The target is a DUF2533 family protein from Bacillaceae.

Target sequence: MSVHKEISAHSKKQHELVRTFASLEARREQAIEAAVLLCKEGKPFSVDGINAVTAEINELSQKYTIIPGRKVVTEEMVKEYVARI

Starting nanobody, numbered sequentially along the chain: EVQLVESGGGLVQPGGSLRLSCAASGFTFSFHYMSWVRQAPGKGLEWIGRIEDDGSTNYNPSLKSLVTISRDNSKNTLYLQMNSLRAEDTATYYCAKSLEGPFNLRPGLSDPDYWGQGTTVTVSS

The predicted pose of the binder on its target:
Amino acid sequence: MSVHKEISAHSKKQHELVRTFASLEARREQAIEAAVLLCKEGKPFSVDGINAVTAEINELSQKYTIIPGRKVVTEEMVKEYVARI
Amino acid sequence: EVQLVESGGGLVQPGGSLRLSCAASGFTFSFHYMSWVRQAPGKGLEWIGRIEDDGSTNYNPSLKSLVTISRDNSKNTLYLQMNSLRAEDTATYYCAKSLEGPFNLRPGLSDPDYWGQGTTVTVSS
């Protein structure tokens, strides 16, 4: 945990935001993993599921500066990653 | 939840070698660059180096000849090999998860930091 035990209402809000981001990030990473697997198998894949989550993260990032934004994942990015592994 | 657990610290004599490990969980390890940093007693944080998802490394020039960072993506583990240790290398050593990676180049203006608890290395005769 990168944030030490905070007991103020402000600190509790920040912990909730970090947990929300972590959940969205995990969902985005799972969607990327699924696309990577399909690409490795030579099967059709889509980035739409990834980028639905990207949009949710970016909406949160626009409201709260402690939440980093995420860039749109393209099919080319998935293909380039798979080519390197 | 992201967890980073450093291990392998301890007492070592000058001139000795030590290998530190960082066990990672709660995220897709291979999607993230990783770093090692250290903090000597009473000093600020000193960046040691960074390793990308594919094993490519960049080091602090003043430490480059003394350290090697490696990773095993199949074991979700980051390593720091240190050689020819000196008393000035006495510090707490931390691994850190970067938000940057193959699908997250140039993250936003502010990133949450994910650091471990650290492992202490003491170089003393």
């Amino acid at each position: 945990m990168s944030v030490h035990k905070e007991i103020s209402a402000h600190s509790k809000k920040q912990h909730e935001l970090v947990r929300t981001f972590a959940s969205l990030e995990a969902r985005r990473e799972q969607a990327i993993e699924a696309a990577v697997l399909l690409c490795k198998e030579g099967k059709p894949f889509s980035v739409d599921g990834i980028n639905a989550v990207t949009a949710e993260i970016n909406e949160l990032s626009q409201k709260y500066t402690i939440i980093p934004g995420r860039k749109v994942v393209t099919e080319e990015m998935v293909k380039e990653y798979v080519a390197r592994i | 939840e992201v967890q980073l657990v450093e291990s392998g610290g301890g007492l070592v004599q000058p001139g000795g070698s030590l290998r530190l490990s960082c066990a990672a969980s709660g995220f897709t390890f291979s999607f993230h660059y990783m770093s090692w940093v250290r903090q000597a007693p009473g000093k600020g944080l000193e960046w040691i180096g960074r390793i990308e998802d594919d094993g490519s490394t960049n080091y602090n020039p003043s430490l480059k000849s003394l350290v090697t960072i490696s990773r095993d993506n199949s074991k979700n583990t980051l390593y720091l090999q240190m050689n020819s240790l000196r008393a000035e290398d006495t510090a707490t050593y931390y691994c850190a998860k970067s938000l940057e990676g193959p699908f997250n180049l140039r993250p936003g203006l502010s990133d949450p930091d994910y650091w471990g608890q650290g492992t202490t290395v003491t170089v003393s005769s």

Every structure and binding outcome here comes from prediction, not experiment.

## Variant 1: L99E/F103W

Problem: Is L99E/F103W, in the binder's CDR3, a gain or a loss for binding?

Solution: A predicted gain. Trp103 covers the same target patch as Phe103 (Ile32, Val73, Met77, Val78 and Tyr81) but loses a backbone hydrogen bond to target Arg28. Leu99 grazed target Pro68 and Arg70, while Glu99 grazes only Arg70, whose charge may suit it. The binder shifts, bringing its Leu105 onto target Lys71 and its Pro112 off Pro68. Neither substitution can be credited alone, and both enter the parent sequence.

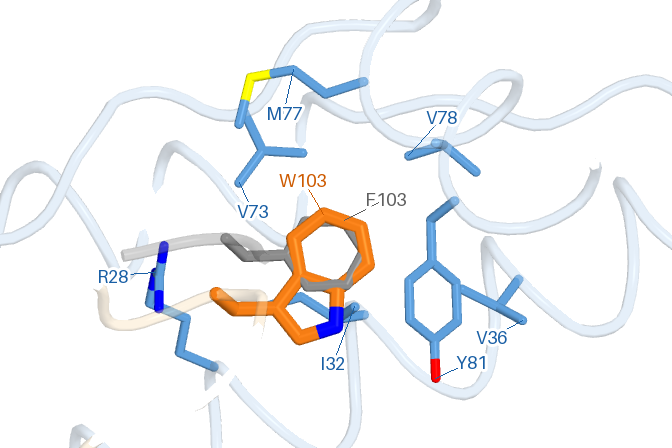
F103W near target Ile32, Met77 and Tyr81, with the old side chain gray, the new one orange and target residues blue. In every panel, a dashed line is a polar contact in that particular model; a bond that most other predictions lack is treated as absent in the text.

## Variant 2: F31D

Problem: Is the F31D variant predicted to bind more strongly?

Solution: No, it appears to bind far more weakly, with no reliable placement on the target. In CDR1, Phe31 rests against target Glu29, Ile32, Glu33 and Tyr81. Aspartate probably gives up that packing while putting a negative charge beside two glutamates.

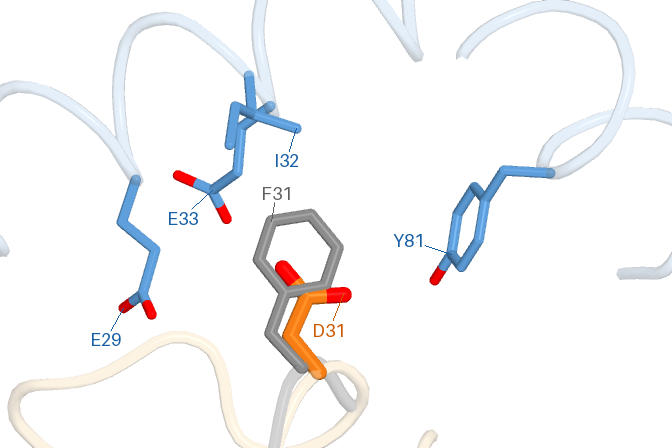
F31D overlaid on the parent's pose, with target Glu29, Ile32, Glu33 and Tyr81.

## Variant 3: W103L/S110M

Problem: Is W103L/S110M harmful or helpful to the complex?

Solution: Very harmful in the prediction, which finds no convincing arrangement. Binder Ser110 has no stable target contact, whereas Trp103 covers the hydrophobic patch. Leucine may be too small to replace that ring, though the methionine could also contribute.

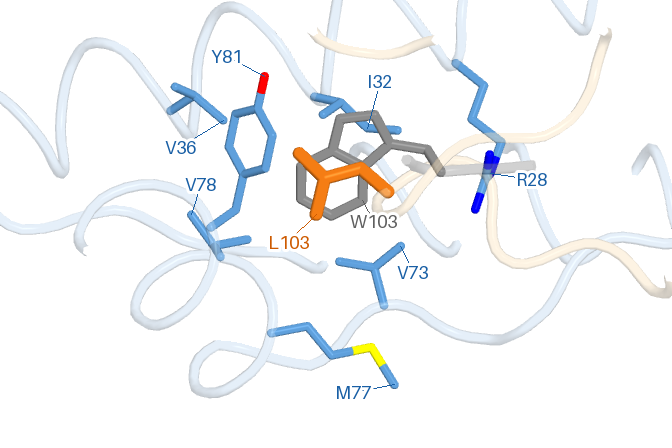
W103L among target Ile32, Val73, Met77, Val78 and Tyr81.

## Variant 4: F27L

Problem: How does F27L alter the way the binder recognises the target?

Solution: Predicted recognition worsens sharply, leaving the binding mode uncertain. Binder Phe27 only brushes target Glu29, so contacts do not explain this. Its ring may instead support the shape of CDR1.

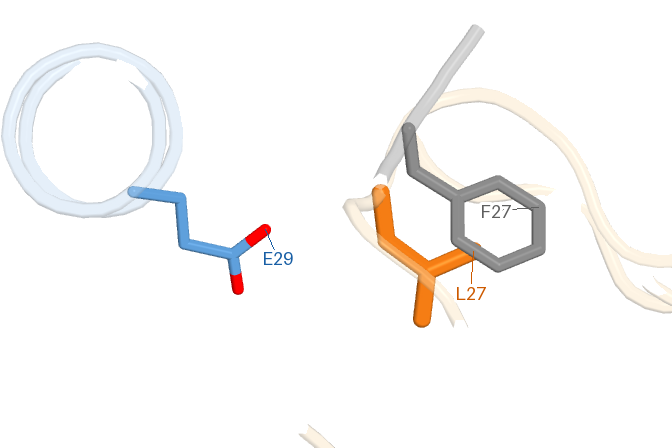
F27L beside target Glu29.

## Variant 5: L105P

Problem: What happens to binding if we go with L105P?

Solution: It is predicted to improve, and L105P joins the parent sequence. Leu105 leaned on target Lys71, while Pro105 has no consistent partner. As the binder repositions, its Asn104 loses contact with target Arg28 and Arg70. In exchange, its Ser110 hydrogen-bonds to the backbone of target Thr65 and meets Pro68, and its Pro112 reaches target Phe21. Proline restricts the backbone, so the benefit may lie in the shape of CDR3.

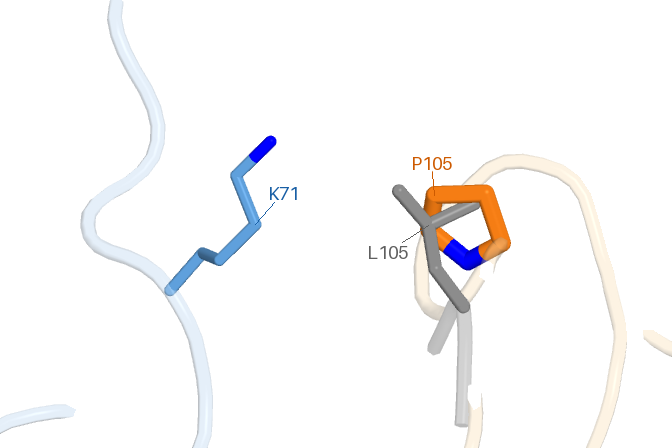
L105P beside target Lys71.

## Variant 6: W103F/R106H/P107I

Problem: Would W103F/R106H/P107I bind more weakly than the parent sequence, or more strongly?

Solution: More strongly, by prediction. Phe103 regains the backbone hydrogen bond to target Arg28 and adds Val36 to the patch that tryptophan covered. Binder Arg106 and Pro107 had no lasting contacts, but His106 now skims target Lys71 and Ile107 lies against it.

The binder also moves. Its Ser30 gains a hydrogen bond to target Tyr81, and its Glu99 and Asn104 settle against target Pro68 and Arg70, respectively. Its Ser110 contacts disappear, as does the packing of its His32 against target Glu29. All three substitutions carry forward, their separate contributions unresolved.

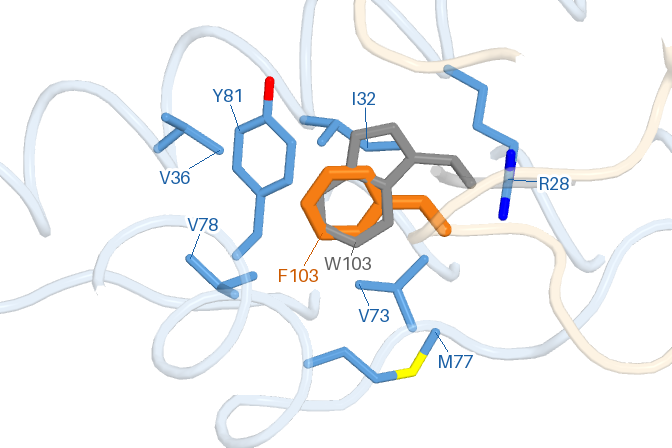
W103F among target Arg28, Ile32, Val36, Met77 and Tyr81.

## Variant 7: F103Q

Problem: Does F103Q amount to a gain or a loss for binding?

Solution: A large predicted loss, with no dependable docking. Binder Phe103 sits among target Ile32, Val36, Val73, Met77, Val78 and Tyr81. Glutamine's polar amide would likely shed water there without finding good hydrogen-bond partners.

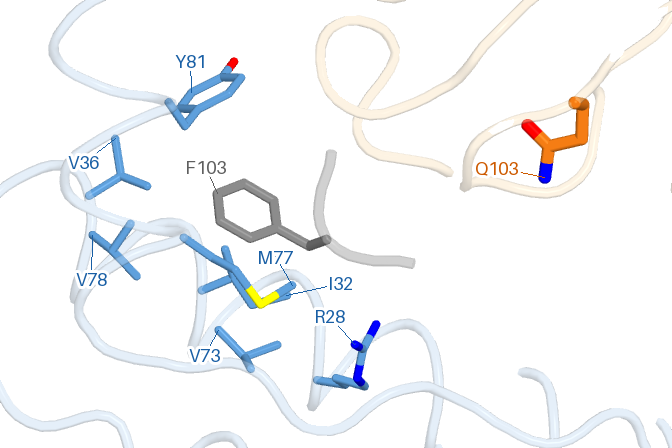
F103Q overlaid on the parent's pose, with target Ile32, Val36, Val73 and Tyr81.

## Variant 8: F31N/N104G

Problem: Is F31N/N104G expected to bind the target more strongly?

Solution: No, it is expected to bind much more weakly, and its position is unresolved. The binder loses the Phe31 ring along with Asn104, which lies against target Arg70 and hydrogen-bonds to the backbone of Lys71. The result fits a need for bulk at position 31, but glycine could also loosen CDR3.

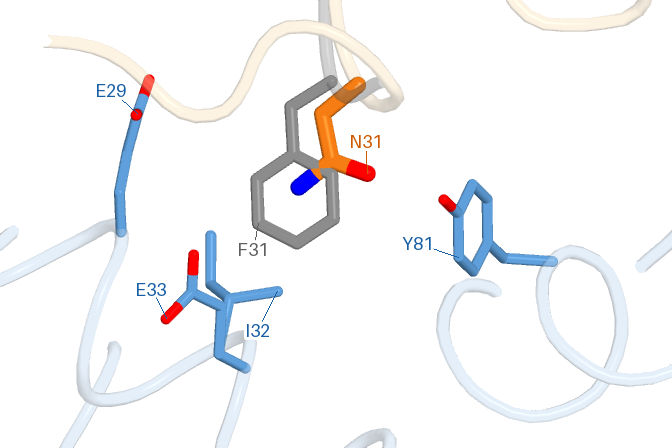
F31N overlaid on the parent's pose, with target Glu29, Ile32, Glu33 and Tyr81.

## Variant 9: S30R/P102N

Problem: Does S30R/P102N help or harm the complex?

Solution: It severely harms the modelled complex, leaving no trustworthy pose. Both original residues engage target Tyr81, Ser30 by a hydrogen bond and Pro102 by packing. Arginine may crowd the site or repel target Arg84, and asparagine may relax the loop, but the effects cannot be separated.

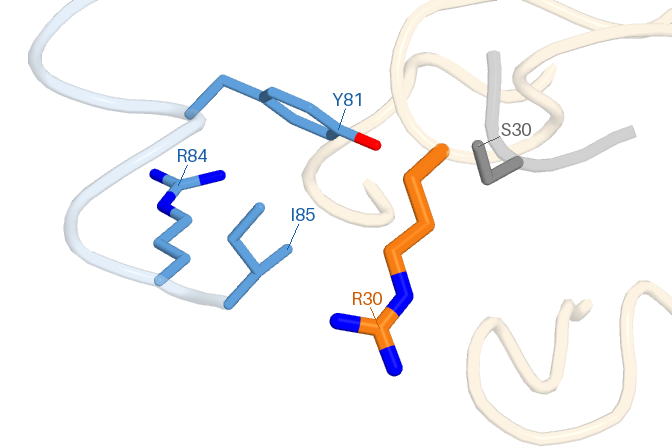
S30R near target Tyr81, Arg84 and Ile85.

## Variant 10: F103H

Problem: What does F103H do to recognition of the target?

Solution: Computed recognition becomes far worse, with no well-defined complex. Histidine keeps a flat ring but is smaller and more polar than phenylalanine. The target patch around Ile32, Val73 and Met77 seems to need hydrophobic bulk as well as a ring shape.

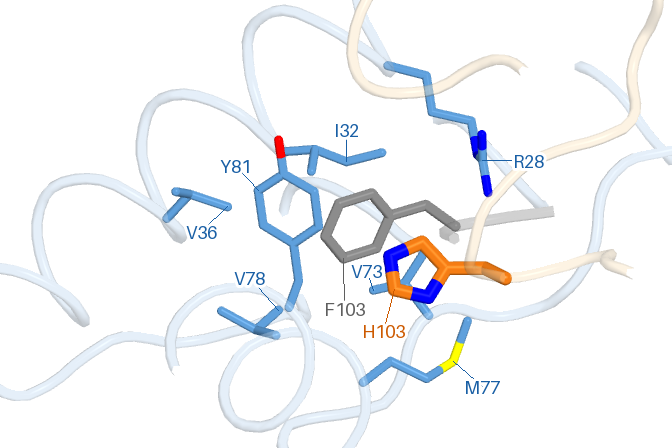
F103H overlaid on the parent's pose, with target Ile32, Val73, Met77 and Tyr81.

## Variant 11: F27R/P112F

Problem: What happens to binding with F27R/P112F?

Solution: Predicted binding gets much weaker, and no credible placement emerges. Contacts offer little explanation, since binder Phe27 only grazes target Glu29 and binder Pro112 now has no regular partner. As with F27L, a disturbed CDR1 is plausible, though losing a CDR3 proline may matter too.

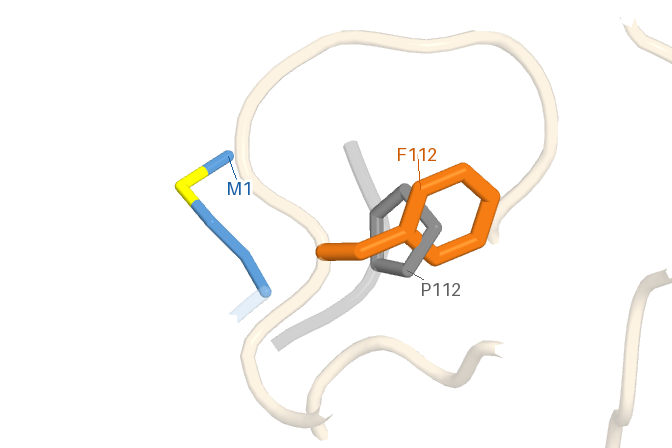
P112F overlaid on the parent's pose, with target Met1.

## Variant 12: P102D

Problem: Would P102D make binding weaker or stronger than in the parent sequence?

Solution: Far weaker, according to the prediction, which cannot place the binder reliably. Its Pro102 rests against target Tyr81, immediately before its Phe103. Aspartate replaces a rigid, nonpolar ring with a charge, probably spoiling both the packing and the local turn.

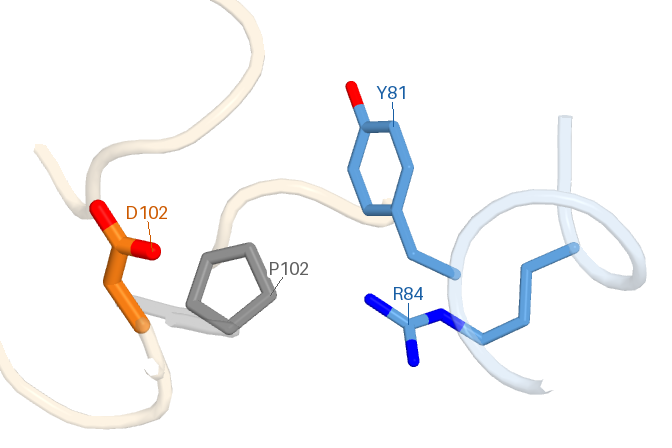
P102D overlaid on the parent's pose, with target Tyr81 and Arg84.

## Variant 13: T28A/K97I/Y114T

Problem: Should we expect a gain or a loss from T28A/K97I/Y114T?

Solution: A large computed loss, without a clear binding mode. Binder Thr28 hydrogen-bonds to target Glu29 and Glu33, and alanine lacks its hydroxyl. Binder Lys97 and Tyr114 make no persistent target contact but may brace the base of CDR3, so T28A cannot take the blame alone.

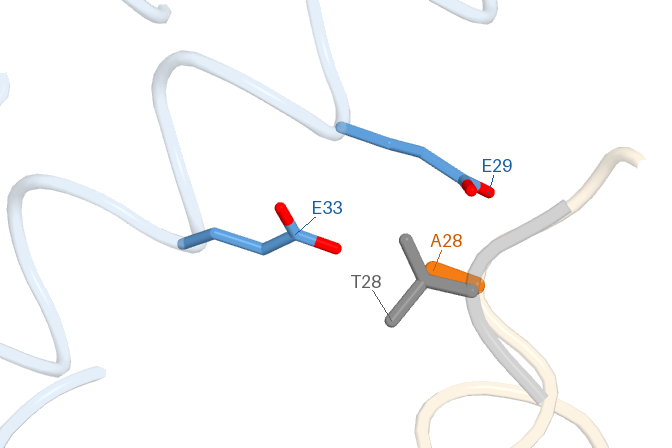
T28A overlaid on the parent's pose, with target Glu29 and Glu33.

## Variant 14: P105T/S110D

Problem: Is P105T/S110D predicted to strengthen binding?

Solution: No, predicted binding is far weaker. In the current parent sequence, Pro105 nestles against target Lys71 and Met77, whereas Thr105 merely brushes Lys71. Binder position 110 has no stable contact either way. The binder shifts, losing its Glu99 packing with target Pro68, its Phe103 packing with target Val36 and its Asn104 hydrogen bond to target Lys71. Proline may organise the loop, although S110D could share responsibility.

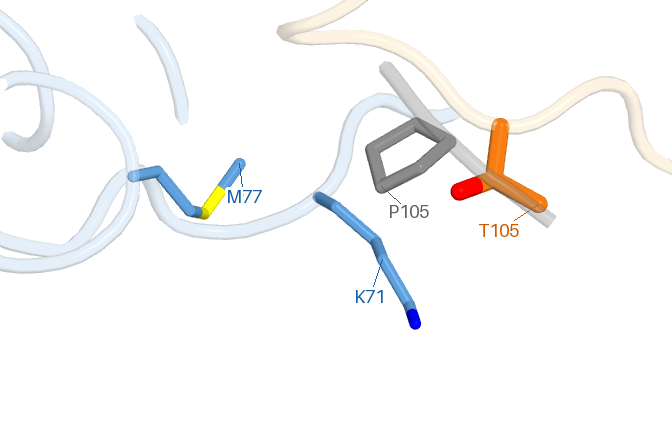
P105T beside target Lys71 and Met77.

## Variant 15: P102A

Problem: Is P102A harmful or helpful to the complex?

Solution: Harmful in the model, though less so than P102D. Ala102 still meets target Tyr81 as proline did, so the contacts alone do not explain the drop. Proline's rigidity or larger surface may be what is missing.

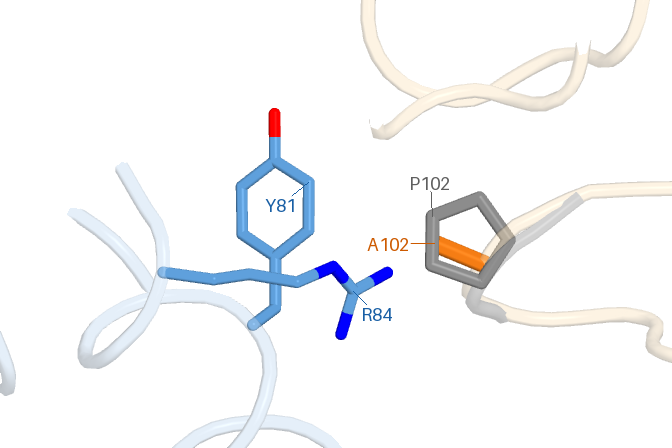
P102A beside target Tyr81 and Arg84.

## Variant 16: D111K

Problem: How does D111K affect recognition of the target?

Solution: Predicted recognition is essentially unchanged, and the parent sequence stays as it is. Neither aspartate nor lysine at this CDR3 position holds a target contact, which probably explains why reversing the charge matters so little.

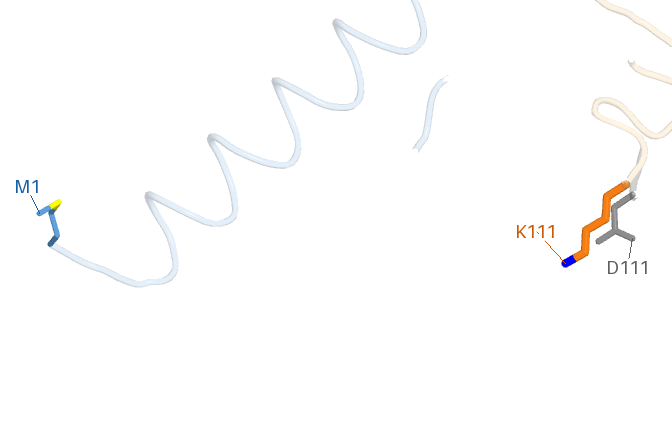
D111K shown with target Met1.

## The resulting design

The best design is variant 6, which differs from the start by L99E/L105P/R106H/P107I. It is predicted to bind far better than the start, with a confidently modelled interface.

Final sequence: EVQLVESGGGLVQPGGSLRLSCAASGFTFSFHYMSWVRQAPGKGLEWIGRIEDDGSTNYNPSLKSLVTISRDNSKNTLYLQMNSLRAEDTATYYCAKSEEGPFNPHIGLSDPDYWGQGTTVTVSS

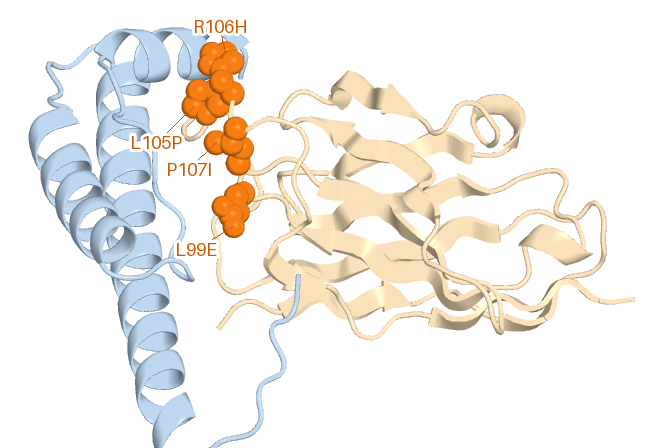
The final complex, with the target pale blue, the binder pale orange and side chains that differ from the start as orange spheres.

## What this target wants

The predictions favor a large hydrophobic aromatic at binder position 103, facing target Ile32, Val36, Val73, Met77, Val78 and Tyr81. Phenylalanine serves in the best design, and tryptophan is also accommodated. Prolines at 102 and 105 appear to support it. Nearby, binder Glu99 forms a salt bridge with target Arg70, while binder Asn104 and Ile107 engage the target's Arg70 and Lys71 stretch.

In CDR1, the predictions favor phenylalanine at 31 against the target helices, and at 27 despite its slight contact. Polar links complete the interface, though none is tested alone: binder Thr28 with target Glu29 and Glu33, binder His32 with Glu29, binder Ser30 with Tyr81, and binder Asp53 with Arg84.

The changes to avoid are polar or charged side chains at binder positions 31, 102 and 103, and the removal of residues that may shape the loops, even when they hardly reach the target.